User: The target is YcgZ from Pantoea: MRQNGLPPSGKTSSLAHYFSQIDHPHQLETLGRIAVEILRENKPVSRRIICLKLIGYLEKATCEEDALHYRELLAMLFSQ

The starting antibody Fv, with heavy (HC) and light (LC) chains each numbered sequentially, is: VH: QITLKESGPTLVKPTQTLTLTCTFSGFSFSSAFAIVSWIRQPPGKALEWLASIFDYAPPKYNPSLKSRLTVTKDTSKNQVVLTMTNMDPVDTATYYCARDDLFDLAYWGQGTLVTVSS VL: DIQMTQSPSSLSTSVGDRVTITCRASQDVYYDLAWYQQKPGKAPKLLIRDADDLGSGVASRFSGSGSGTDFTFTISSLQPEDVATYFCQQNYKLPSTFGQGTKLEIK

Here is the predicted structure of the unmutated complex.
Amino acid sequence: MRQNGLPPSGKTSSLAHYFSQIDHPHQLETLGRIAVEILRENKPVSRRIICLKLIGYLEKATCEEDALHYRELLAMLFSQ
Amino acid sequence: QITLKESGPTLVKPTQTLTLTCTFSGFSFSSAFAIVSWIRQPPGKALEWLASIFDYAPPKYNPSLKSRLTVTKDTSKNQVVLTMTNMDPVDTATYYCARDDLFDLAYWGQGTLVTVSS
Amino acid sequence: DIQMTQSPSSLSTSVGDRVTITCRASQDVYYDLAWYQQKPGKAPKLLIRDADDLGSGVASRFSGSGSGTDFTFTISSLQPEDVATYFCQQNYKLPSTFGQGTKLEIK
Repeated sequence: MRQNGLPPSGKTSSLAHYFSQIDHPHQLETLGRIAVEILRENKPVSRRIICLKLIGYLEKATCEEDALHYRELLAMLFSQ
Repeated sequence: QITLKESGPTLVKPTQTLTLTCTFSGFSFSSAFAIVSWIRQPPGKALEWLASIFDYAPPKYNPSLKSRLTVTKDTSKNQVVLTMTNMDPVDTATYYCARDDLFDLAYWGQGTLVTVSS
Repeated sequence: DIQMTQSPSSLSTSVGDRVTITCRASQDVYYDLAWYQQKPGKAPKLLIRDADDLGSGVASRFSGSGSGTDFTFTISSLQPEDVATYFCQQNYKLPSTFGQGTKLEIK
């Protein structure tokens, strides 16, 4: 099996550690959408790039529920 | 422009409690996702991570020191406060506060040397 | 906890020389490793993130490589202003841990 099926990054992803703690359907849906978005931009799916996307979404959030959702995801990706 | 500055006592007696304040500017917990960390460096020795504080999650502490550490924040004043109990001469170190830039400590205060002696 | 071991602990060499410093993690940290420069009496300065990604405004003579447990930091041509202590940090798993440092001096 190729080291990964993603656009060229050359790096092995550390995401398995962080994703093992994410079970909530809404969190999985958000991360999945973000991963597809990153892949469509021909970028590697990495912890750093996912966090950049979440920060962008947080900056544009217009309701407190969405802002809290993005902040919680960011916290999980930093504090494992 | 992000800046951080540590303040507090520079001399503490053994068994006393140390309280240090980190005052920062150029960001806030309410307007940005930010992690502020406390790191110390004994003279001539390696850096040691003490604690990190988040906006929407409990603080995280170095397990070897967890019983002695408390970190709180005052988001209206752009301050983070470290409290460390039962100080000992081996705790003599320069104490830094720092802010990450996505997992790396990109912005550091100048540090404050805290000496623990009788 | 993940222990970070640097080699050598000190190094004295000449301006223009190639400098190589290694950092070994006690377990896999993937690419989650940073390199810092610290001059006497100053706070550390971030040079390299993600093992090999040079920070903004950092001189191109600095580079990093490696993944997993073995990492290398290189100064391609030592300059006088590079006299400092250099150390690595893993940020893969809490507690985040640092190497003990490599003191670099000029002969």

Model: Every structure and binding outcome here comes from computation rather than experiment.

User: LC Tyr92 touches target Ser14 and His17 and has a backbone hydrogen bond to Tyr18; LC Ser96 has no stable contact. Would glycine in place of LC Tyr92 and tyrosine in place of LC Ser96 leave binding unaffected?

Model: No, predicted binding rises, and this mutant becomes the baseline. Glycine keeps the backbone bond, which needs no side chain. LC Tyr96 hydrogen-bonds to the backbone of target Phe78, and LC Asn91 gains a bond to target Arg47. Either substitution could be responsible.

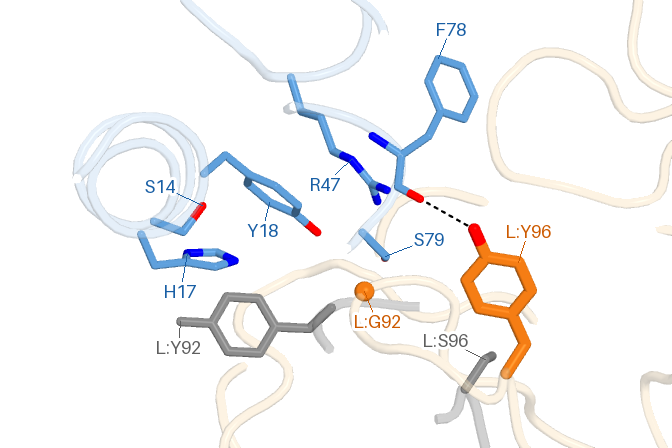
Glycine at LC 92 and tyrosine at LC 96 with target Tyr18 and Phe78, showing old side chains in gray, new in orange and target residues in blue. These views use one predicted model apiece and draw its polar contacts as dashes; the text goes by what most predictions agree on, which may be fewer bonds.

User: HC Leu102 contacts target Cys51, Leu52 and Phe78; HC Phe103 contacts target Arg47, Arg48, Cys51, Leu77 and Phe78. Suppose phenylalanine stands in place of HC Leu102 and threonine in place of HC Phe103. Is the binder poorer?

Model: Yes, it is predicted to be poorer. The new phenylalanine reaches target Leu52, Ile55 and Phe78, but threonine retains only Arg47, probably leaving a hydrophobic patch underfilled.

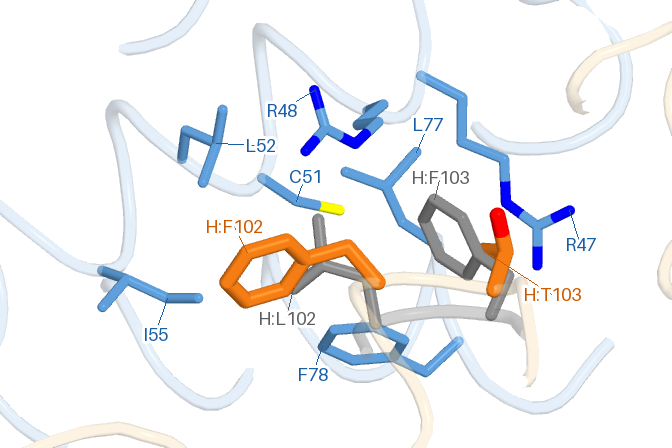
Phenylalanine at HC 102 and threonine at HC 103 with target Arg47, Cys51 and Phe78.

User: HC Phe54 has no lasting contact, and HC Tyr56 rests against target Arg71. Would tyrosine in place of HC Phe54 and phenylalanine in place of HC Tyr56 count as affinity-maturing?

Model: Yes, modelled affinity matures, and both join the baseline. HC Tyr54 meets target Phe78, while HC Phe56 spreads across target Arg71, Leu74, Ala75 and Phe78. A ring without a hydroxyl may settle better on this largely nonpolar helix surface.

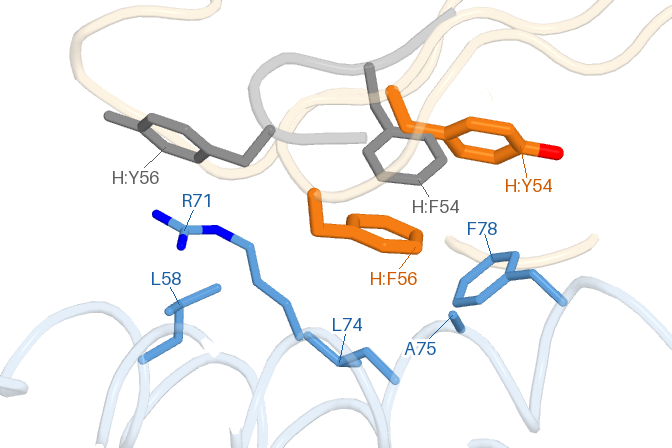
Tyrosine at HC 54 and phenylalanine at HC 56 with target Arg71, Leu74 and Phe78, the old binder overlaid on the new pose.

User: HC Asp104 forms a salt bridge with target Arg48, and LC Leu94 touches target Ser79. Choose a label for threonine in place of HC Asp104 with isoleucine in place of LC Leu94: beneficial, detrimental or neutral.

Model: Detrimental, by prediction. Target Arg48 loses its bridges to HC 104 and LC Asp50, though it gains one to HC Asp101. Isoleucine only grazes target Phe78 and Gln80. Weaker charge pairing and looser packing may both contribute.

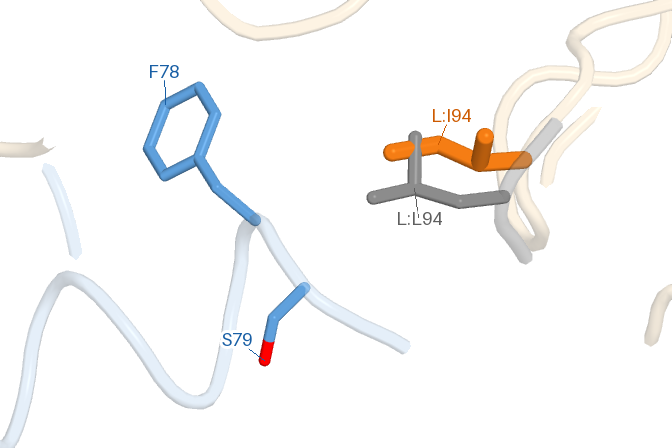
Isoleucine at LC 94 with target Phe78 and Ser79.

User: HC Asp55 has no persistent contact, while LC Tyr96 bonds to the backbone of target Phe78. How does glutamine in place of HC Asp55 with serine in place of LC Tyr96 look for binding?

Model: Unremarkable, with computed binding about unchanged, so the baseline stays. Neither new residue engages the target, which suggests the tyrosine's hydrogen bond is dispensable.

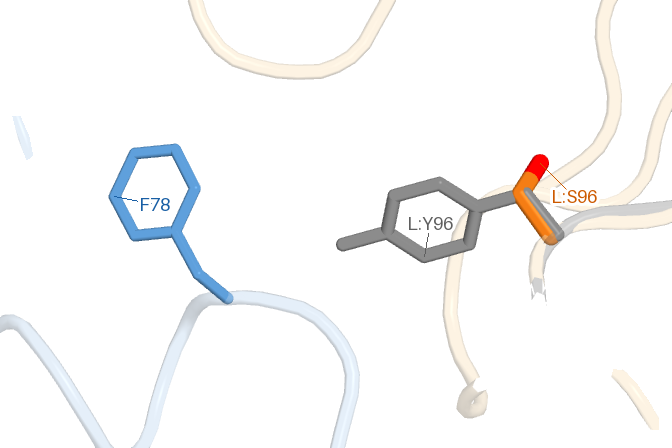
Serine at LC 96 with target Phe78.

User: HC Asp101 bonds through its backbone to target Arg48, and LC Leu94 lies against target Ser79. Is it true that glutamine in place of HC Asp101 and tyrosine in place of LC Leu94 leave binding unaffected?

Model: No, binding is expected to drop. Glutamine preserves the backbone bond, but tyrosine hardly reaches target Ser79, and HC Phe103 slips off target Arg48. Removing a negative charge near that arginine may add to the cost.

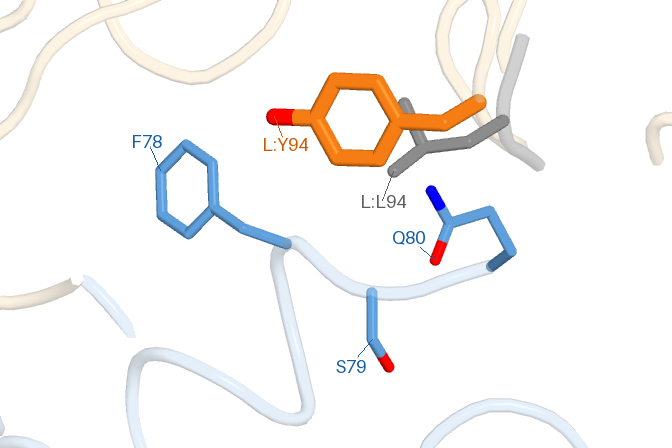
Tyrosine at LC 94 with target Phe78, Ser79 and Gln80.

User: HC Tyr54 touches target Phe78; HC Phe103 touches target Arg47, Arg48, Cys51 and Phe78. With valine in place of HC Tyr54 and tryptophan in place of HC Phe103, would this be a poorer binder?

Model: Yes, a poorer one in the prediction. Valine still meets target Phe78, but tryptophan loses Arg48 and Phe78 while adding Leu77. The hydrogen bonds from LC Gly92 and LC Tyr96 also disappear, so the larger ring may unsettle its surroundings.

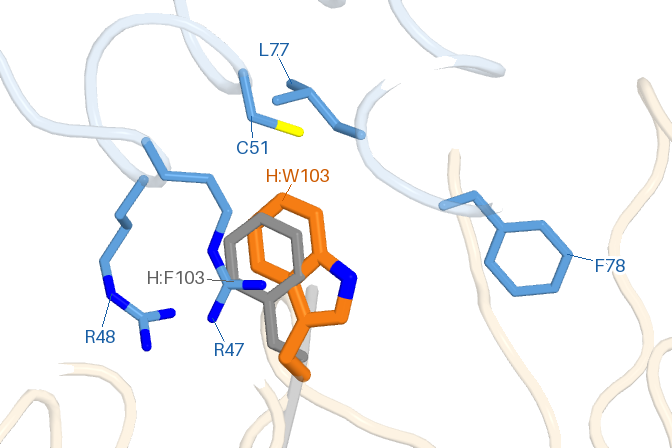
Tryptophan at HC 103 with target Arg47, Cys51, Leu77 and Phe78.

User: HC Phe33 contacts target Ile55 and Leu74, and LC Gly92 has its backbone bond to target Tyr18. Would methionine in place of HC Phe33 and aspartate in place of LC Gly92 mature affinity?

Model: No, predicted affinity stays about flat, and neither is kept. Methionine sits against target Leu52 and Ile55. Aspartate retains the backbone bond and adds a hydrogen bond to target His17. Bonds lost elsewhere, to target Lys11 and Phe78, may offset the gains.

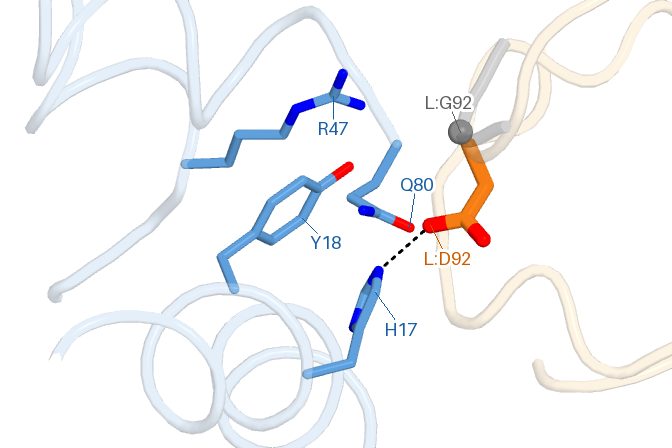
Aspartate at LC 92 with target His17 and Tyr18.

User: HC Leu102 nestles against target Arg48, Cys51 and Leu52, and HC Asp104 pairs with that arginine. Is tryptophan in place of both beneficial, detrimental or neutral?

Model: Strongly detrimental, as modelled. HC Trp102 extends to target Ile55, Leu74 and Phe78 but leaves Leu52. HC Trp104 lies against target Arg48, whose salt bridges to HC 104 and LC Asp50 vanish. Extra bulk apparently cannot make up for lost fit and charge pairing.

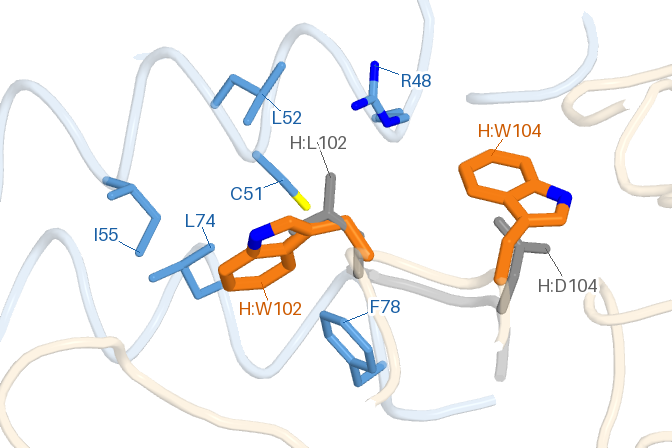
Tryptophans at HC 102 and HC 104 with target Arg48, Ile55 and Phe78.

User: HC Asp101 has a backbone bond to target Arg48. LC Asp32 lies against target Tyr18 and Arg47, with a hydrogen bond and a salt bridge respectively. How does tyrosine in place of HC Asp101 with alanine in place of LC Asp32 look?

Model: Poor; predicted binding deteriorates. Tyrosine merely brushes target Arg48, and alanine scarcely reaches target Tyr18 and Arg47. The likely trouble is giving up polar bonds without gaining packing.

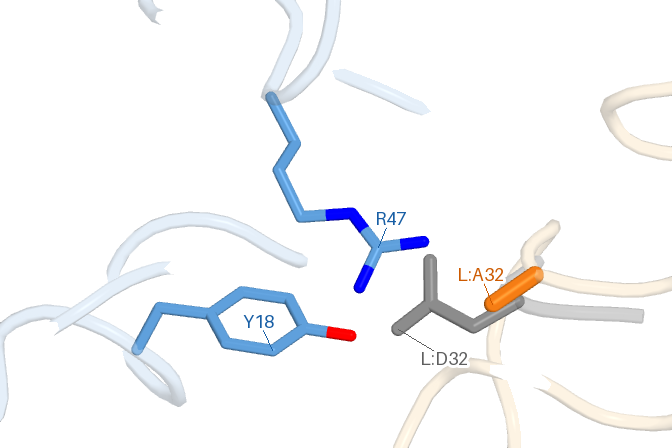
Alanine at LC 32 with target Tyr18 and Arg47.

User: HC Leu102 contacts target Arg48, Cys51 and Leu52; LC Tyr30 contacts target Ser14 and His17. Is binding unaffected by asparagine in place of HC Leu102 and lysine in place of LC Tyr30?

Model: No, computed binding drops sharply. Asparagine hydrogen-bonds to target Arg48 but abandons Cys51 and Leu52, and HC Phe103 also loses that cysteine. Lysine shifts to target Ser13 and Ser14. A polar amide probably suits the leucine's greasy site badly.

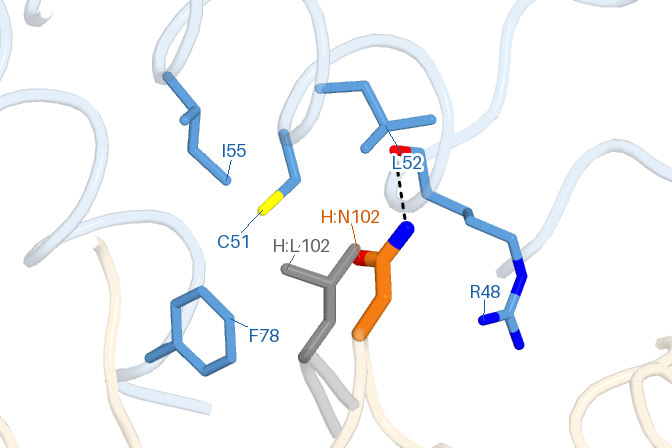
Asparagine at HC 102 with target Arg48, Cys51 and Leu52.

User: The backbone of HC Asp101 bonds to target Arg48, and LC Lys93 touches target Gln80. Suppose tryptophan is in place of HC Asp101 and leucine in place of LC Lys93. Does the binder become poorer?

Model: Yes, it is expected to. Tryptophan loses the bond and only skims target Leu52 and Ile55, while leucine turns to target His17. HC Leu102 comes off target Cys51 and HC Phe103 off target Arg48, suggesting a disturbed CDR-H3 loop.

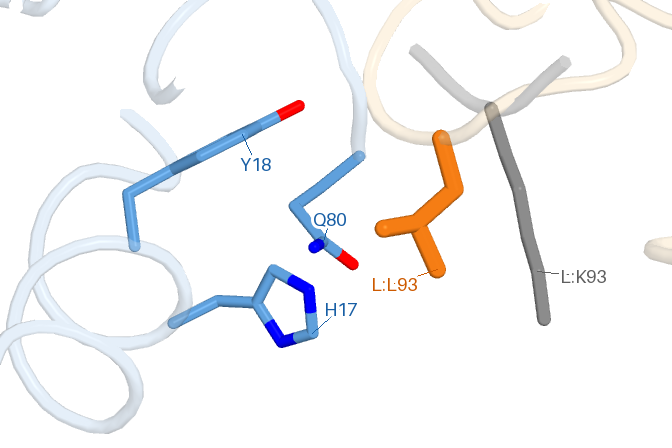
Leucine at LC 93 with target His17 and Gln80.

User: HC Phe56 covers target Arg71, Leu74, Ala75 and Phe78, and LC Leu94 meets target Ser79. Would aspartate in place of HC Phe56 with histidine in place of LC Leu94 be affinity-maturing?

Model: No, it erodes predicted affinity. Aspartate forms a salt bridge with target Arg71, and histidine bonds backbone to backbone with target Gln80. These probably fail to repay the lost aromatic packing and the hydrogen bonds lost by LC Asn91 and LC Tyr96.

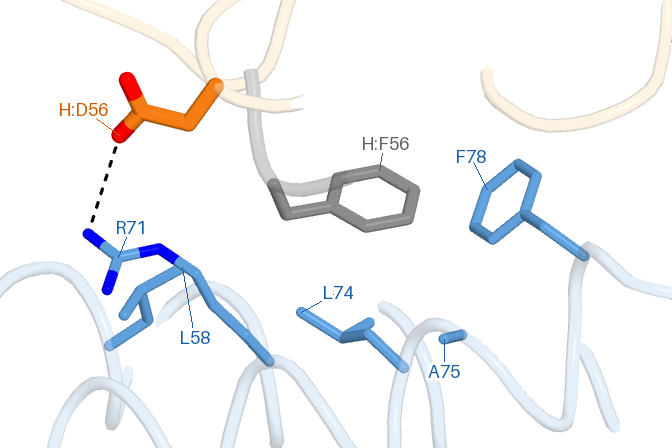
Aspartate at HC 56 with target Arg71, Leu74, Ala75 and Phe78.

User: HC Phe33 touches target Ile55 and Leu74; LC Asp32 bonds to target Tyr18 and pairs with Arg47. Choose a label for glycine in place of HC Phe33 with tyrosine in place of LC Asp32: beneficial, detrimental or neutral.

Model: Beneficial in the prediction, and both enter the baseline. LC Tyr32 lies against target Ser14, Tyr18 and Arg47, packing that plausibly compensates for the salt bridge. Glycine barely reaches target Ile55, but neighboring HC Ala32 now meets target Leu58, perhaps through added loop flexibility. Target Arg48 switches its salt bridge from HC Asp104 to HC Asp101. Neither substitution can take sole credit.

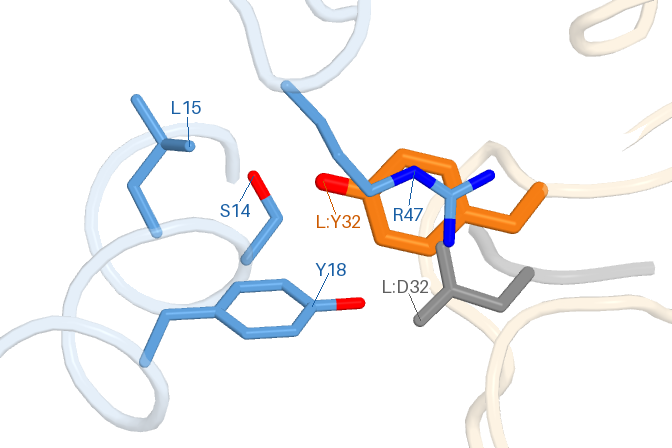
Tyrosine at LC 32 with target Ser14, Tyr18 and Arg47.

User: HC Leu102 now contacts target Arg48, Cys51, Leu52 and Phe78; LC Tyr31 grazes target Ser14, Ser46 and Arg47. How does isoleucine in place of HC Leu102 with phenylalanine in place of LC Tyr31 look?

Model: Poor; modelled binding weakens. Isoleucine trades target Phe78 for Ile55, the new phenylalanine meets target Lys11, and HC Phe56 loses target Ala75. Since isoleucine is just as hydrophobic, side-chain shape may matter at HC 102.

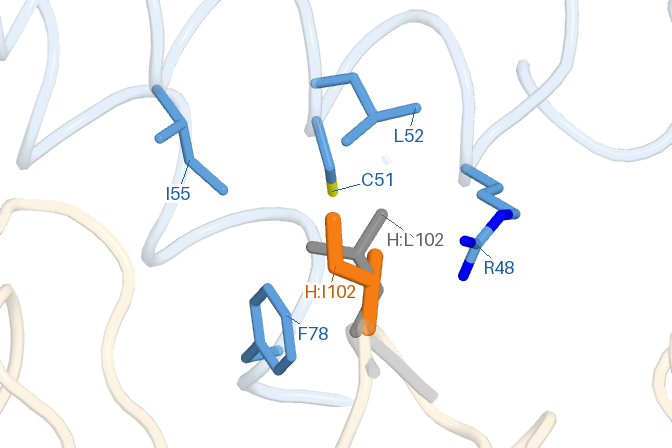
Isoleucine at HC 102 with target Cys51, Ile55 and Phe78.

User: HC Ile35 touches target Phe78, and HC Phe56 spans target Arg71, Leu74, Ala75 and Phe78. Is it true that tryptophan in place of HC Ile35 and leucine in place of HC Phe56 leave binding unaffected?

Model: No, predicted binding falls steeply. Tryptophan contacts target Phe78, but HC Tyr54 no longer does. Leucine moves to target Leu58 and Glu59, with a backbone bond to Arg71. Crowding and the missing ring may together break up this hydrophobic cluster.

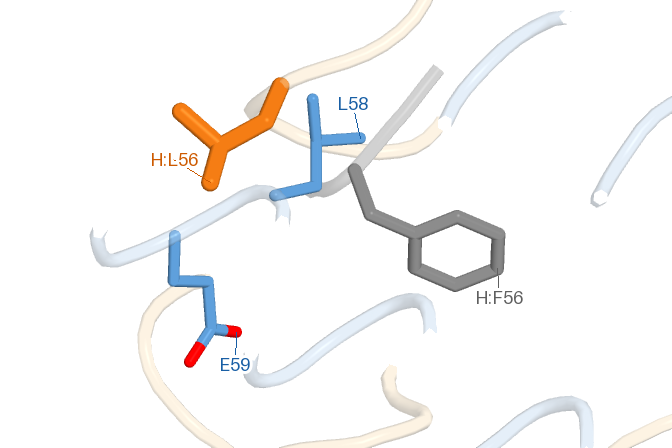
Leucine at HC 56 with target Leu58 and Glu59, the old binder overlaid on the new pose.

User: HC Phe103 contacts target Arg47, Cys51, Leu77 and Phe78, and LC Asn91 hydrogen-bonds to that arginine. Suppose serine is in place of HC Phe103 and aspartate in place of LC Asn91. Is this a poorer binder?

Model: Yes, far poorer by computation. Aspartate makes a salt bridge with target Arg47, but serine holds no contact, and HC Asp101 loses its bonds to target Arg48. The gap left by the ring probably outweighs the new charge pairing.

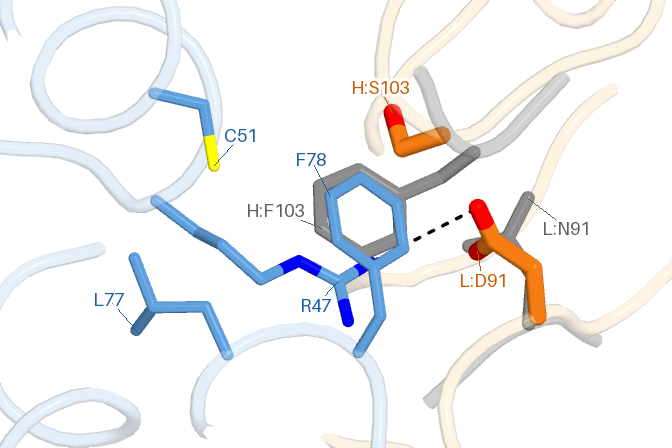
Serine at HC 103 and aspartate at LC 91 with target Arg47, Cys51 and Phe78.

User: LC Tyr31 brushes target Ser14, Ser46 and Arg47, while framework residue LC Arg49 sits against the like-charged target Arg48. Would asparagine in place of LC Tyr31 and tyrosine in place of LC Arg49 mature affinity?

Model: No, expected affinity is roughly level, so the baseline stands. Asparagine just reaches target Lys11. Tyrosine lies against target Arg48, which pairs with HC Asp104 and LC Asp50 instead of HC Asp101. The contacts do not explain why removing the repulsion brings no gain.

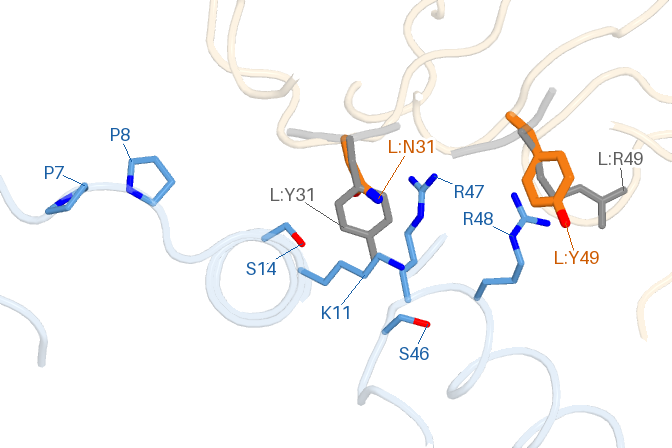
Asparagine at LC 31 and tyrosine at LC 49 with target Lys11 and Arg48.

User: Which design ranks best, and what does this target want from a binder?

Model: The best carries HC Gly33, Tyr54 and Phe56 with LC Tyr32, Gly92 and Tyr96, and is predicted to bind far better than the start, with a confidently modelled interface: VH: QITLKESGPTLVKPTQTLTLTCTFSGFSFSSAGAIVSWIRQPPGKALEWLASIYDFAPPKYNPSLKSRLTVTKDTSKNQVVLTMTNMDPVDTATYYCARDDLFDLAYWGQGTLVTVSS VL: DIQMTQSPSSLSTSVGDRVTITCRASQDVYYYLAWYQQKPGKAPKLLIRDADDLGSGVASRFSGSGSGTDFTFTISSLQPEDVATYFCQQNGKLPYTFGQGTKLEIK

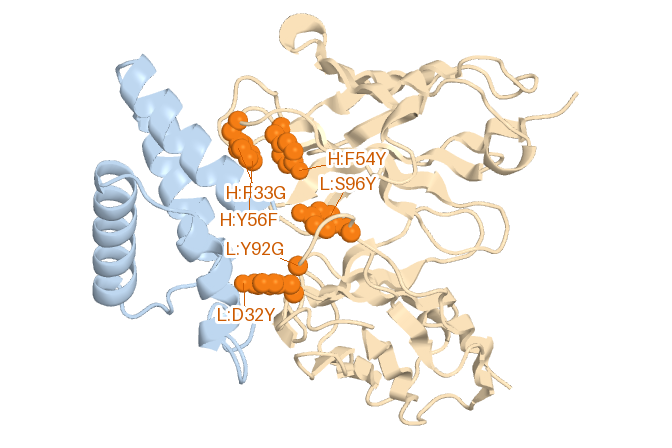
The whole final complex, with the target pale blue, the binder pale orange and side chains that differ from the start as orange spheres.

The predictions favor a closely fitted hydrophobic center: HC Leu102 and HC Phe103 over target Cys51, Leu52, Leu77 and Phe78, with HC Ile35, Tyr54 and Phe56 gathered around target Phe78. Beside it, they favor aspartates at HC 101 and HC 104 near target Arg48, hydrogen bonding from LC Asn91 to target Arg47, and tyrosine at LC 32 against target Ser14, Tyr18 and Arg47. Leucine at LC 94 suits the target's tail, while HC 33 and LC 92 can do without side chains.

They disfavor enlarging, shrinking or reshaping HC 102 and HC 103, removing the ring at HC 56, and trading hydrophobic packing for an extra salt bridge or hydrogen bond. Because the substitutions come in pairs, each preference at a single position remains an inference.